The target is a carrier domain-containing protein from Actinoalloteichus.

Target sequence: MTGRLAVEETRVLTEVIAVIAAACPRVDPEIDEIIMSTNLREDLAIASVELINVVGRLKMRYDDDVDFLDLVVGFQQCDIEALTVGSLVEYIVSKLAQEKH

Starting binder sequence: NNNNKKKRKIIMEMLILALIIIIELKEKKEELKEEEGKEEEKEEIEEELEELKKYLEFFKEFVKDDPELAEILKSILEIIEIN

A model of the two together, with the target as the first chain:
Amino acid sequence: MTGRLAVEETRVLTEVIAVIAAACPRVDPEIDEIIMSTNLREDLAIASVELINVVGRLKMRYDDDVDFLDLVVGFQQCDIEALTVGSLVEYIVSKLAQEKH
Amino acid sequence: NNNNKKKRKIIMEMLILALIIIIELKEKKEELKEEEGKEEEKEEIEEELEELKKYLEFFKEFVKDDPELAEILKSILEIIEIN
Repeated sequence: MTGRLAVEETRVLTEVIAVIAAACPRVDPEIDEIIMSTNLREDLAIASVELINVVGRLKMRYDDDVDFLDLVVGFQQCDIEALTVGSLVEYIVSKLAQEKH
Repeated sequence: NNNNKKKRKIIMEMLILALIIIIELKEKKEELKEEEGKEEEKEEIEEELEELKKYLEFFKEFVKDDPELAEILKSILEIIEIN
């Protein structure tokens, strides 16, 4: 039952890692172990401009299937320092599941 | 056409995120004015705001043909300059 969600989560995680590595020159996924619990600010030292680029690149990859507005607006609740790689992955997986209805 | 509408939406979401980050940085900066001895943290915020300003200046070419986006970008740049 949950195996299909785990496969989709793993696939999206791989995509998110690639986007982070592309937008953030100091991040090297061959050296840095990037997992769902990896914190963007504390663990990867992602700057504000890099976060904006990550979101923009993710929007380009998932354009028709995912609207990132709700995620972006949610950042106003002072959760930016708590954002993890898993926050992005879970959001995307959730939105992809909604689009298939 | 659809590609232009999708590009506009991407840019809009990036500008909204930039605005949210700028507002949070300026709020943090105001909090630090009331705390003595936080000069390094204040300087780090000023540097981050300057980096965001430079980044947003590159967006001018991407929005020059879209009056609504150009006005939004102009407003965001003006907000960065308010102390």

Every structure and every effect on binding described here is a computational prediction, not a measurement.

## Round 1: L17→R and A18→F

On the binder's first helix, L17 nestles among target L51, I52, V55, V72 and F75, while A18 only grazes target I52. With L17→R and A18→F, predicted binding worsens, and the starting binder remains the working design. The variant cannot be placed reliably on the target. A charge in that hydrophobic patch is a likely cost, though the bulky phenylalanine may also interfere.

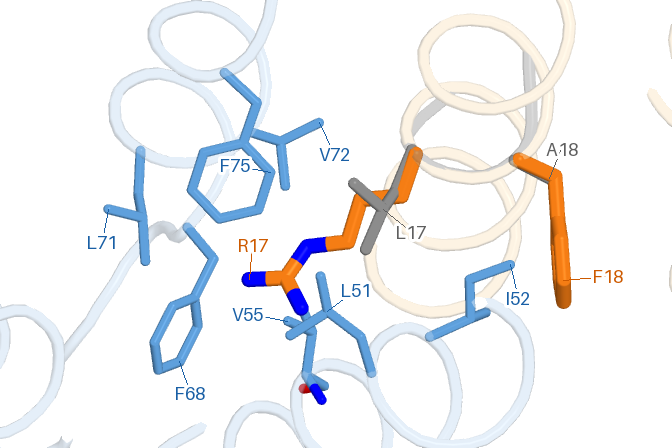
L17→R and A18→F laid onto the earlier pose, with old side chains in gray, new ones in orange and target residues, including I52, V55 and F75, in blue. Each close-up shows one of several predicted models, with close polar atoms joined by dashes; some don't hold up in repeat predictions, and the text doesn't count them.

## Round 2: L17→V and Y55→A

Binder L17 fills the same patch, and Y55, on the second helix, lies against target V49, I52 and N53, hydrogen-bonding to N53. Given L17→V and Y55→A, the model expects diminished binding, so neither is kept. No dependable pose emerges. Both substitutions shrink a side chain, and either could leave hydrophobic target surface uncovered.

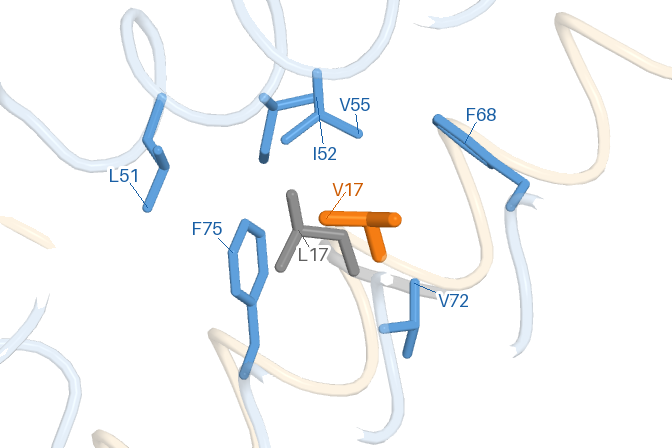
L17→V beside target L51, I52, V55, V72 and F75.

## Round 3: K6→M and L52→Y

Binder K6 touches target D63, and binder L52 rests on target S48 and V49. Carrying K6→M and L52→Y, the modelled complex appears less stable than with the working design, which stands. The new contacts are uncertain. Methionine removes a positive charge beside an aspartate, and tyrosine may be too large for the leucine's space.

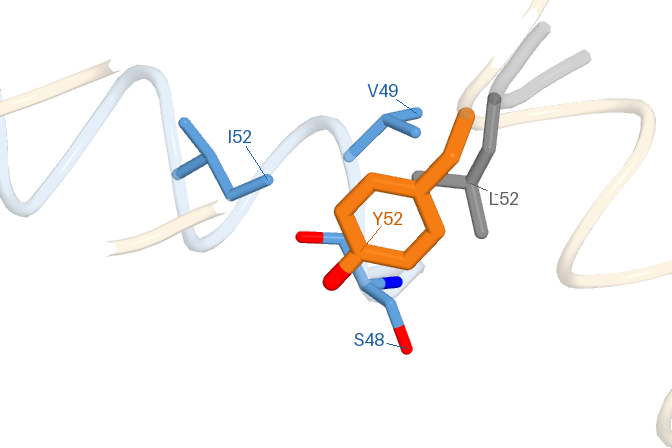
L52→Y near target S48, V49 and I52.

## Round 4: E24→L and E51→G

Binder E24 leans on target I80, while E51 hardly reaches target V49. For E24→L with E51→G, the computed call is worse, and the pair is dropped. There is no trustworthy pose to explain why. Glycine tends to destabilize helices, so the leucine need not be at fault.

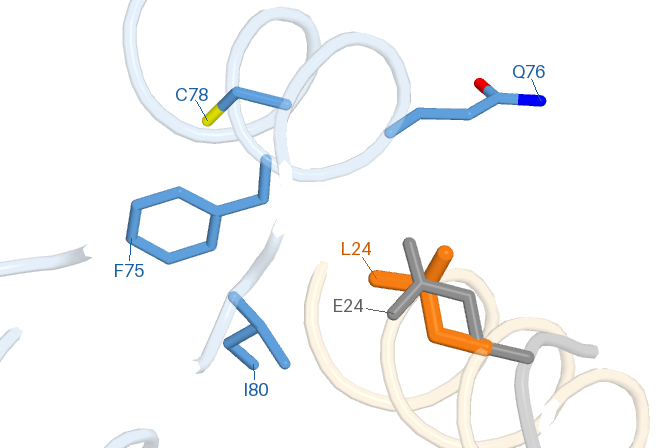
E24→L among target F75, Q76, C78 and I80.

## Round 5: L17→I and I21→E

Binder I21 contacts target S48 and I52, one helical turn from L17 in its hydrophobic patch. Following L17→I and I21→E, the target is predicted to be bound less well than by the working design, which is retained. The model settles on no clear arrangement. Glutamate is costly to bury, and isoleucine, branching closer to the backbone, may not fit where leucine does.

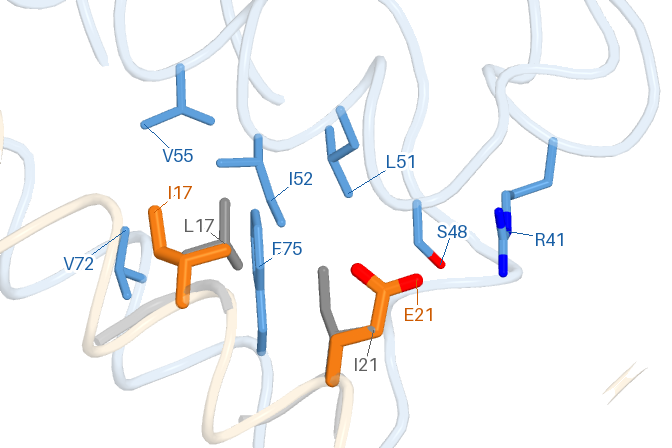
L17→I and I21→E laid onto the earlier pose, near target S48, L51, I52 and V55.

## Round 6: I10→V and E13→V

Binder I10 sits against target K59 and M60. Binder E13 forms a salt bridge with K59 but also lies near the target's negatively charged D67. With I10→V and E13→V, predicted affinity rises sharply, and this becomes the working design.

V10 keeps the old contacts and adds target G56, while V13 meets target F68 and L69. Elsewhere, binder K6 reaches target M60, binder K9 no longer sits near the like charge of target K59, and binder E48 loses a hydrogen bond to the backbone of target S48. Hydrophobic packing and reduced repulsion plausibly outweigh the lost salt bridge, although neither valine can be credited alone.

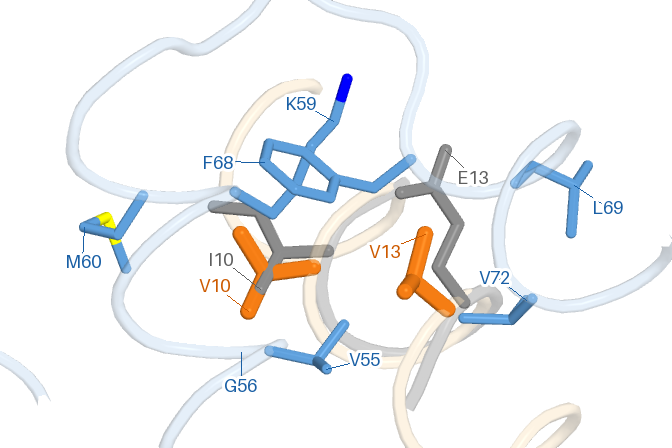
I10→V and E13→V facing target G56, K59, M60, F68 and L69.

## Round 7: I21→N and L52→N

Binder I21 covers target S48 and I52, and binder L52 covers target S48 and V49. With I21→N and L52→N in the binder, predicted binding worsens greatly, and both are discarded. The variant's position is unresolved. Asparagine is similar in size to the residues it replaces, so the likely problem is a polar amide on a largely nonpolar surface.

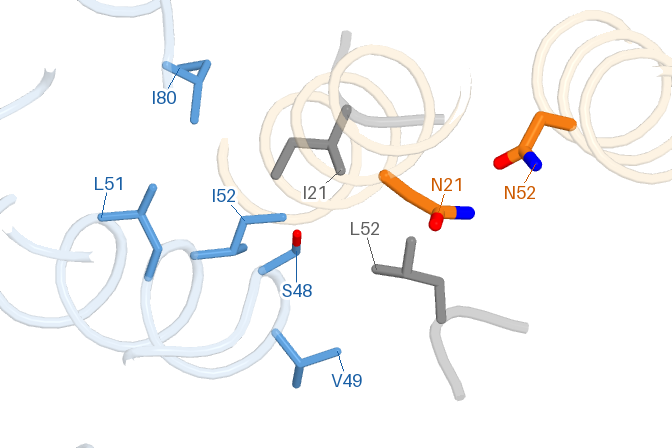
I21→N and L52→N near target S48, V49, L51 and I52.

## Round 8: M14→H and L52→W

Binder M14 lies across target I52 and G56, and binder L52 still rests on target S48 and V49. Given M14→H and L52→W, the model expects much weaker binding, leaving the working design unchanged. No new contacts can be assigned with confidence. Histidine may fit the surface over glycine less well than flexible methionine, and tryptophan may crowd its neighbours.

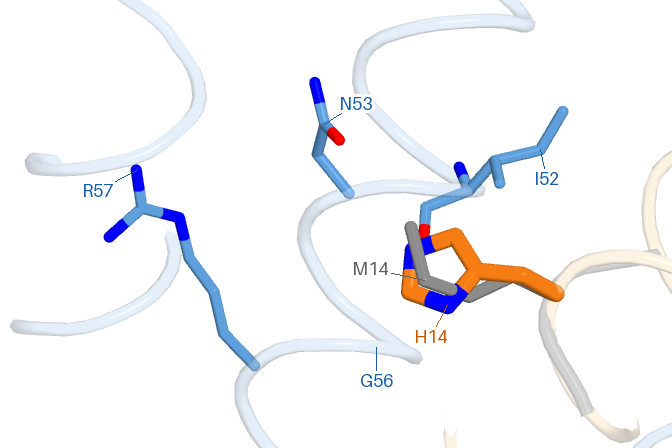
M14→H laid onto the earlier pose, beside target I52, N53, G56 and R57.

## Round 9: A18→L and Y55→N

Binder A18 just brushes target I52, whereas Y55 spans target V49, I52 and N53. Carrying A18→L and Y55→N, the modelled complex appears far less stable, and the pair is set aside. The model cannot place this variant securely. Asparagine, like alanine in round 2, lacks tyrosine's broad packing surface, and leucine may need more room than position 18 offers.

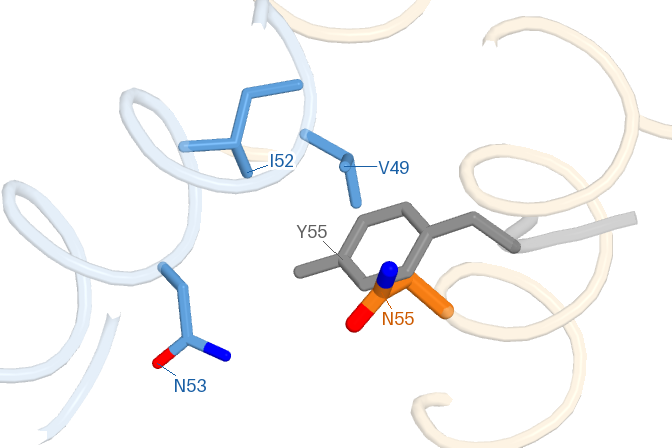
Y55→N opposite target V49, I52 and N53.

## Round 10: K6→R and I16→Y

Binder K6 now touches target M60 and D63 and hydrogen-bonds to the M60 backbone. Binder I16 meets target L69 and V72. For K6→R with I16→Y, the computed call is little difference, so the working design stands.

R6 reproduces the lysine's contacts, and Y16 keeps the isoleucine's while adding target V73. Binder E24 ends up near the like charge of target D79. Both substitutions seem tolerated because they preserve the existing interactions.

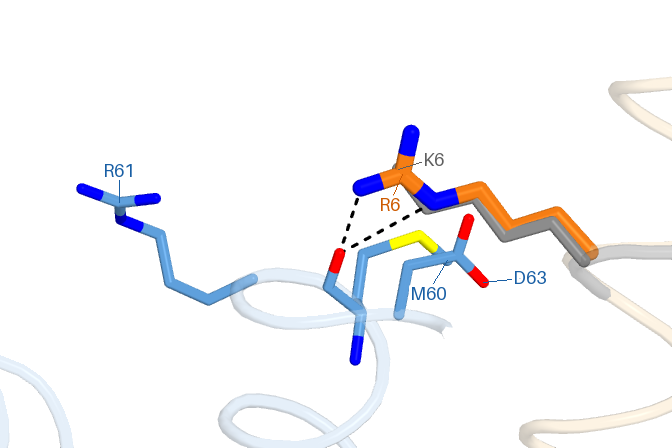
K6→R beside target M60, R61 and D63.

## Round 11: K6→E and E51→Y

Binder K6 again starts against target M60 and D63, with E51 at the fringe of target V49. Following K6→E and E51→Y, the target is expected to be bound less well, and neither substitution is kept.

E6 loses contact with target M60, including the hydrogen bond, and puts a negative charge beside target D63. Y51 remains peripheral, which makes the charge reversal the likelier cause.

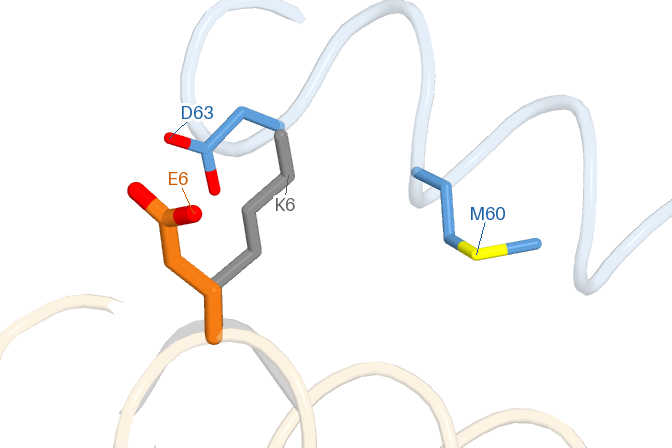
K6→E beside target M60 and D63.

## Round 12: L52→I and Y55→L

Binder L52 contacts target S48 and V49, and Y55 covers target V49 and I52 while hydrogen-bonding to N53. With L52→I and Y55→L, predicted affinity is essentially flat, and the working design is unchanged.

The new isoleucine shifts onto target I52, and L55 retains target V49 and I52 but loses N53. Binder E51 now rests on target V49. Binder I21 and E48 stop packing against target S48, though E48 regains its hydrogen bond to that backbone. Hydrophobic coverage may matter more here than the bond to N53.

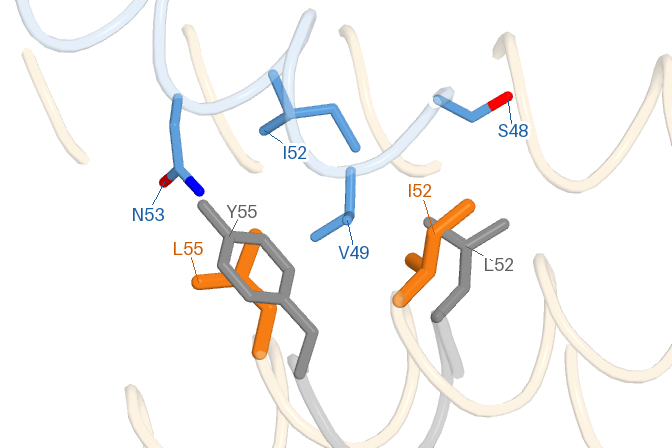
L52→I and Y55→L against target S48, V49, I52 and N53.

## Round 13: A18→W and E48→S

Binder A18 scarcely meets target I52, while E48 forms a salt bridge with target R41 and a hydrogen bond with target S48. With A18→W and E48→S in the binder, predicted binding is far worse, and both are dropped. No reliable arrangement is found. Serine is short and uncharged, so it cannot replace the salt bridge, and a large residue at position 18 may again obstruct packing.

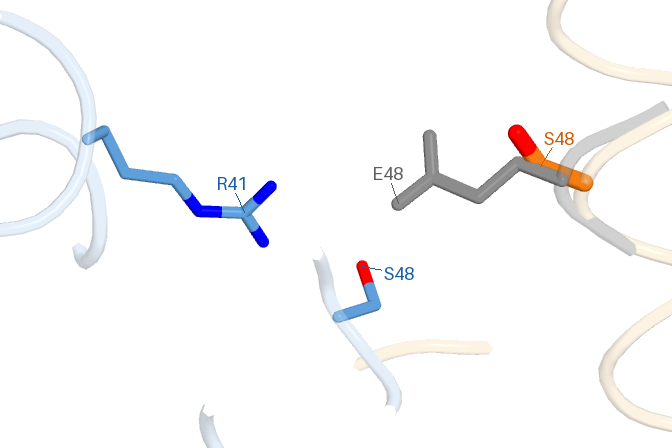
E48→S laid onto the earlier pose, near target R41 and S48.

## Round 14: I21→L and E24→Y

Binder I21 touches target S48 and I52, and E24 now only skims target F75, C78 and I80. Given I21→L and E24→Y, the model expects improved binding, and both join the working design.

L21 keeps the old contacts and extends to target L51 and I80. Y24 lies against target Q77, I80 and E81, hydrogen-bonding to E81. Hydrogen bonds also appear from binder E31 to target Q77 and from binder E48 to the backbone of target S48. Together the substitutions seem to extend the packed surface, though their separate shares are unknown.

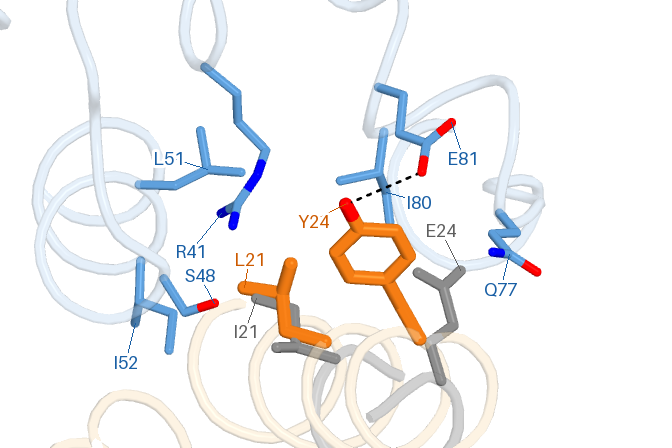
I21→L and E24→Y with target S48, L51, I52, Q77, I80 and E81.

## Round 15: K9→R and E51→Q

Binder K9 makes a salt bridge with target D64, and E51 is still marginal to target V49. Carrying K9→R and E51→Q, the modelled complex appears about as stable as before, and the pair is not adopted.

R9 pairs with target D63 instead and comes near the positive target K59, while Q51 stays at the margin. Exchanging one salt bridge for another probably brings little net change.

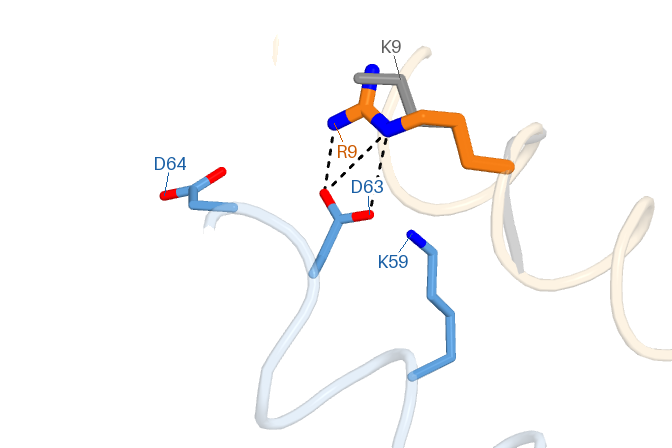
K9→R near target K59, D63 and D64.

## Round 16: L21→R and E31→Q

Binder L21 sits among target S48, L51, I52 and I80, and E31 hydrogen-bonds to target Q77. Following L21→R and E31→Q, the target is predicted to be bound far less well than by the working design, so neither is kept.

R21 gives up the leucine's packing and approaches the like charge of target R41, and Q31 has no lasting contact. Binder V13, L17 and Y24 lose target F68, L51 and I80 respectively, although M14 gains target N53. The arginine plausibly unsettles the whole helix face, and the lost hydrogen bond may add to the cost.

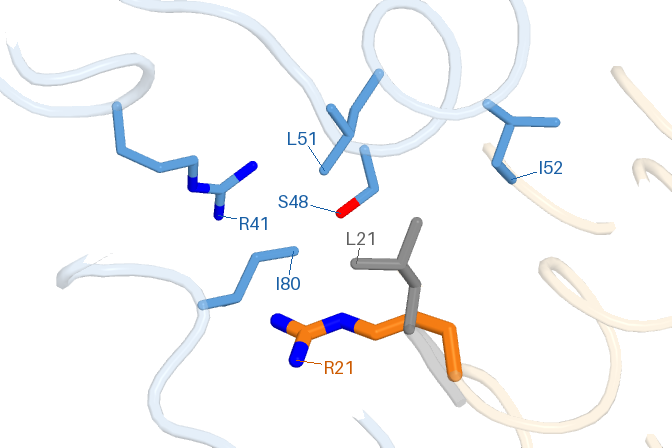
L21→R among target R41, S48, L51, I52 and I80.

## The resulting design

The best design is that of round 14, which carries I10→V, E13→V, I21→L and E24→Y and is predicted to bind far better than the starting binder.

Final binder sequence: NNNNKKKRKVIMVMLILALILIIYLKEKKEELKEEEGKEEEKEEIEEELEELKKYLEFFKEFVKDDPELAEILKSILEIIEIN

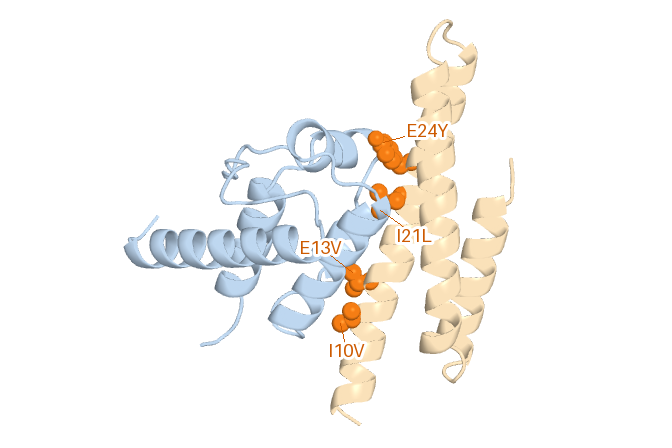
The whole final complex, with the target in pale blue, the binder in pale orange and side chains that differ from the start as orange spheres.

## What this target wants

The predictions favor a continuous hydrophobic stripe on the binder's first helix. L17 lies at its centre, against target L51, I52, V55, V72 and F75, flanked by binder M14, I16 and I20. Toward one end, valines at binder positions 10 and 13 cover target G56, K59, M60, F68 and L69. Toward the other, leucine at 21 and tyrosine at 24 reach target I80. On the second helix, positions 52 and 55 appear to need nonpolar surface over target V49 and I52, with leucine and tyrosine or isoleucine and leucine serving about equally.

Around this core, the predictions favor complementary polar groups: positive residues at binder positions 6 and 9 near target D63 and D64, and glutamate at 48 for target R41 and S48. Binder K28 and E31 add links to target E81 and Q77.

Because the substitutions come in pairs, the cautions for single positions are inferences. The predictions argue against charged or polar residues at binder positions 14, 17, 21 and 52, large ones at 18, aromatic ones at 52, small ones at 17 or 55, and a negative charge at 6.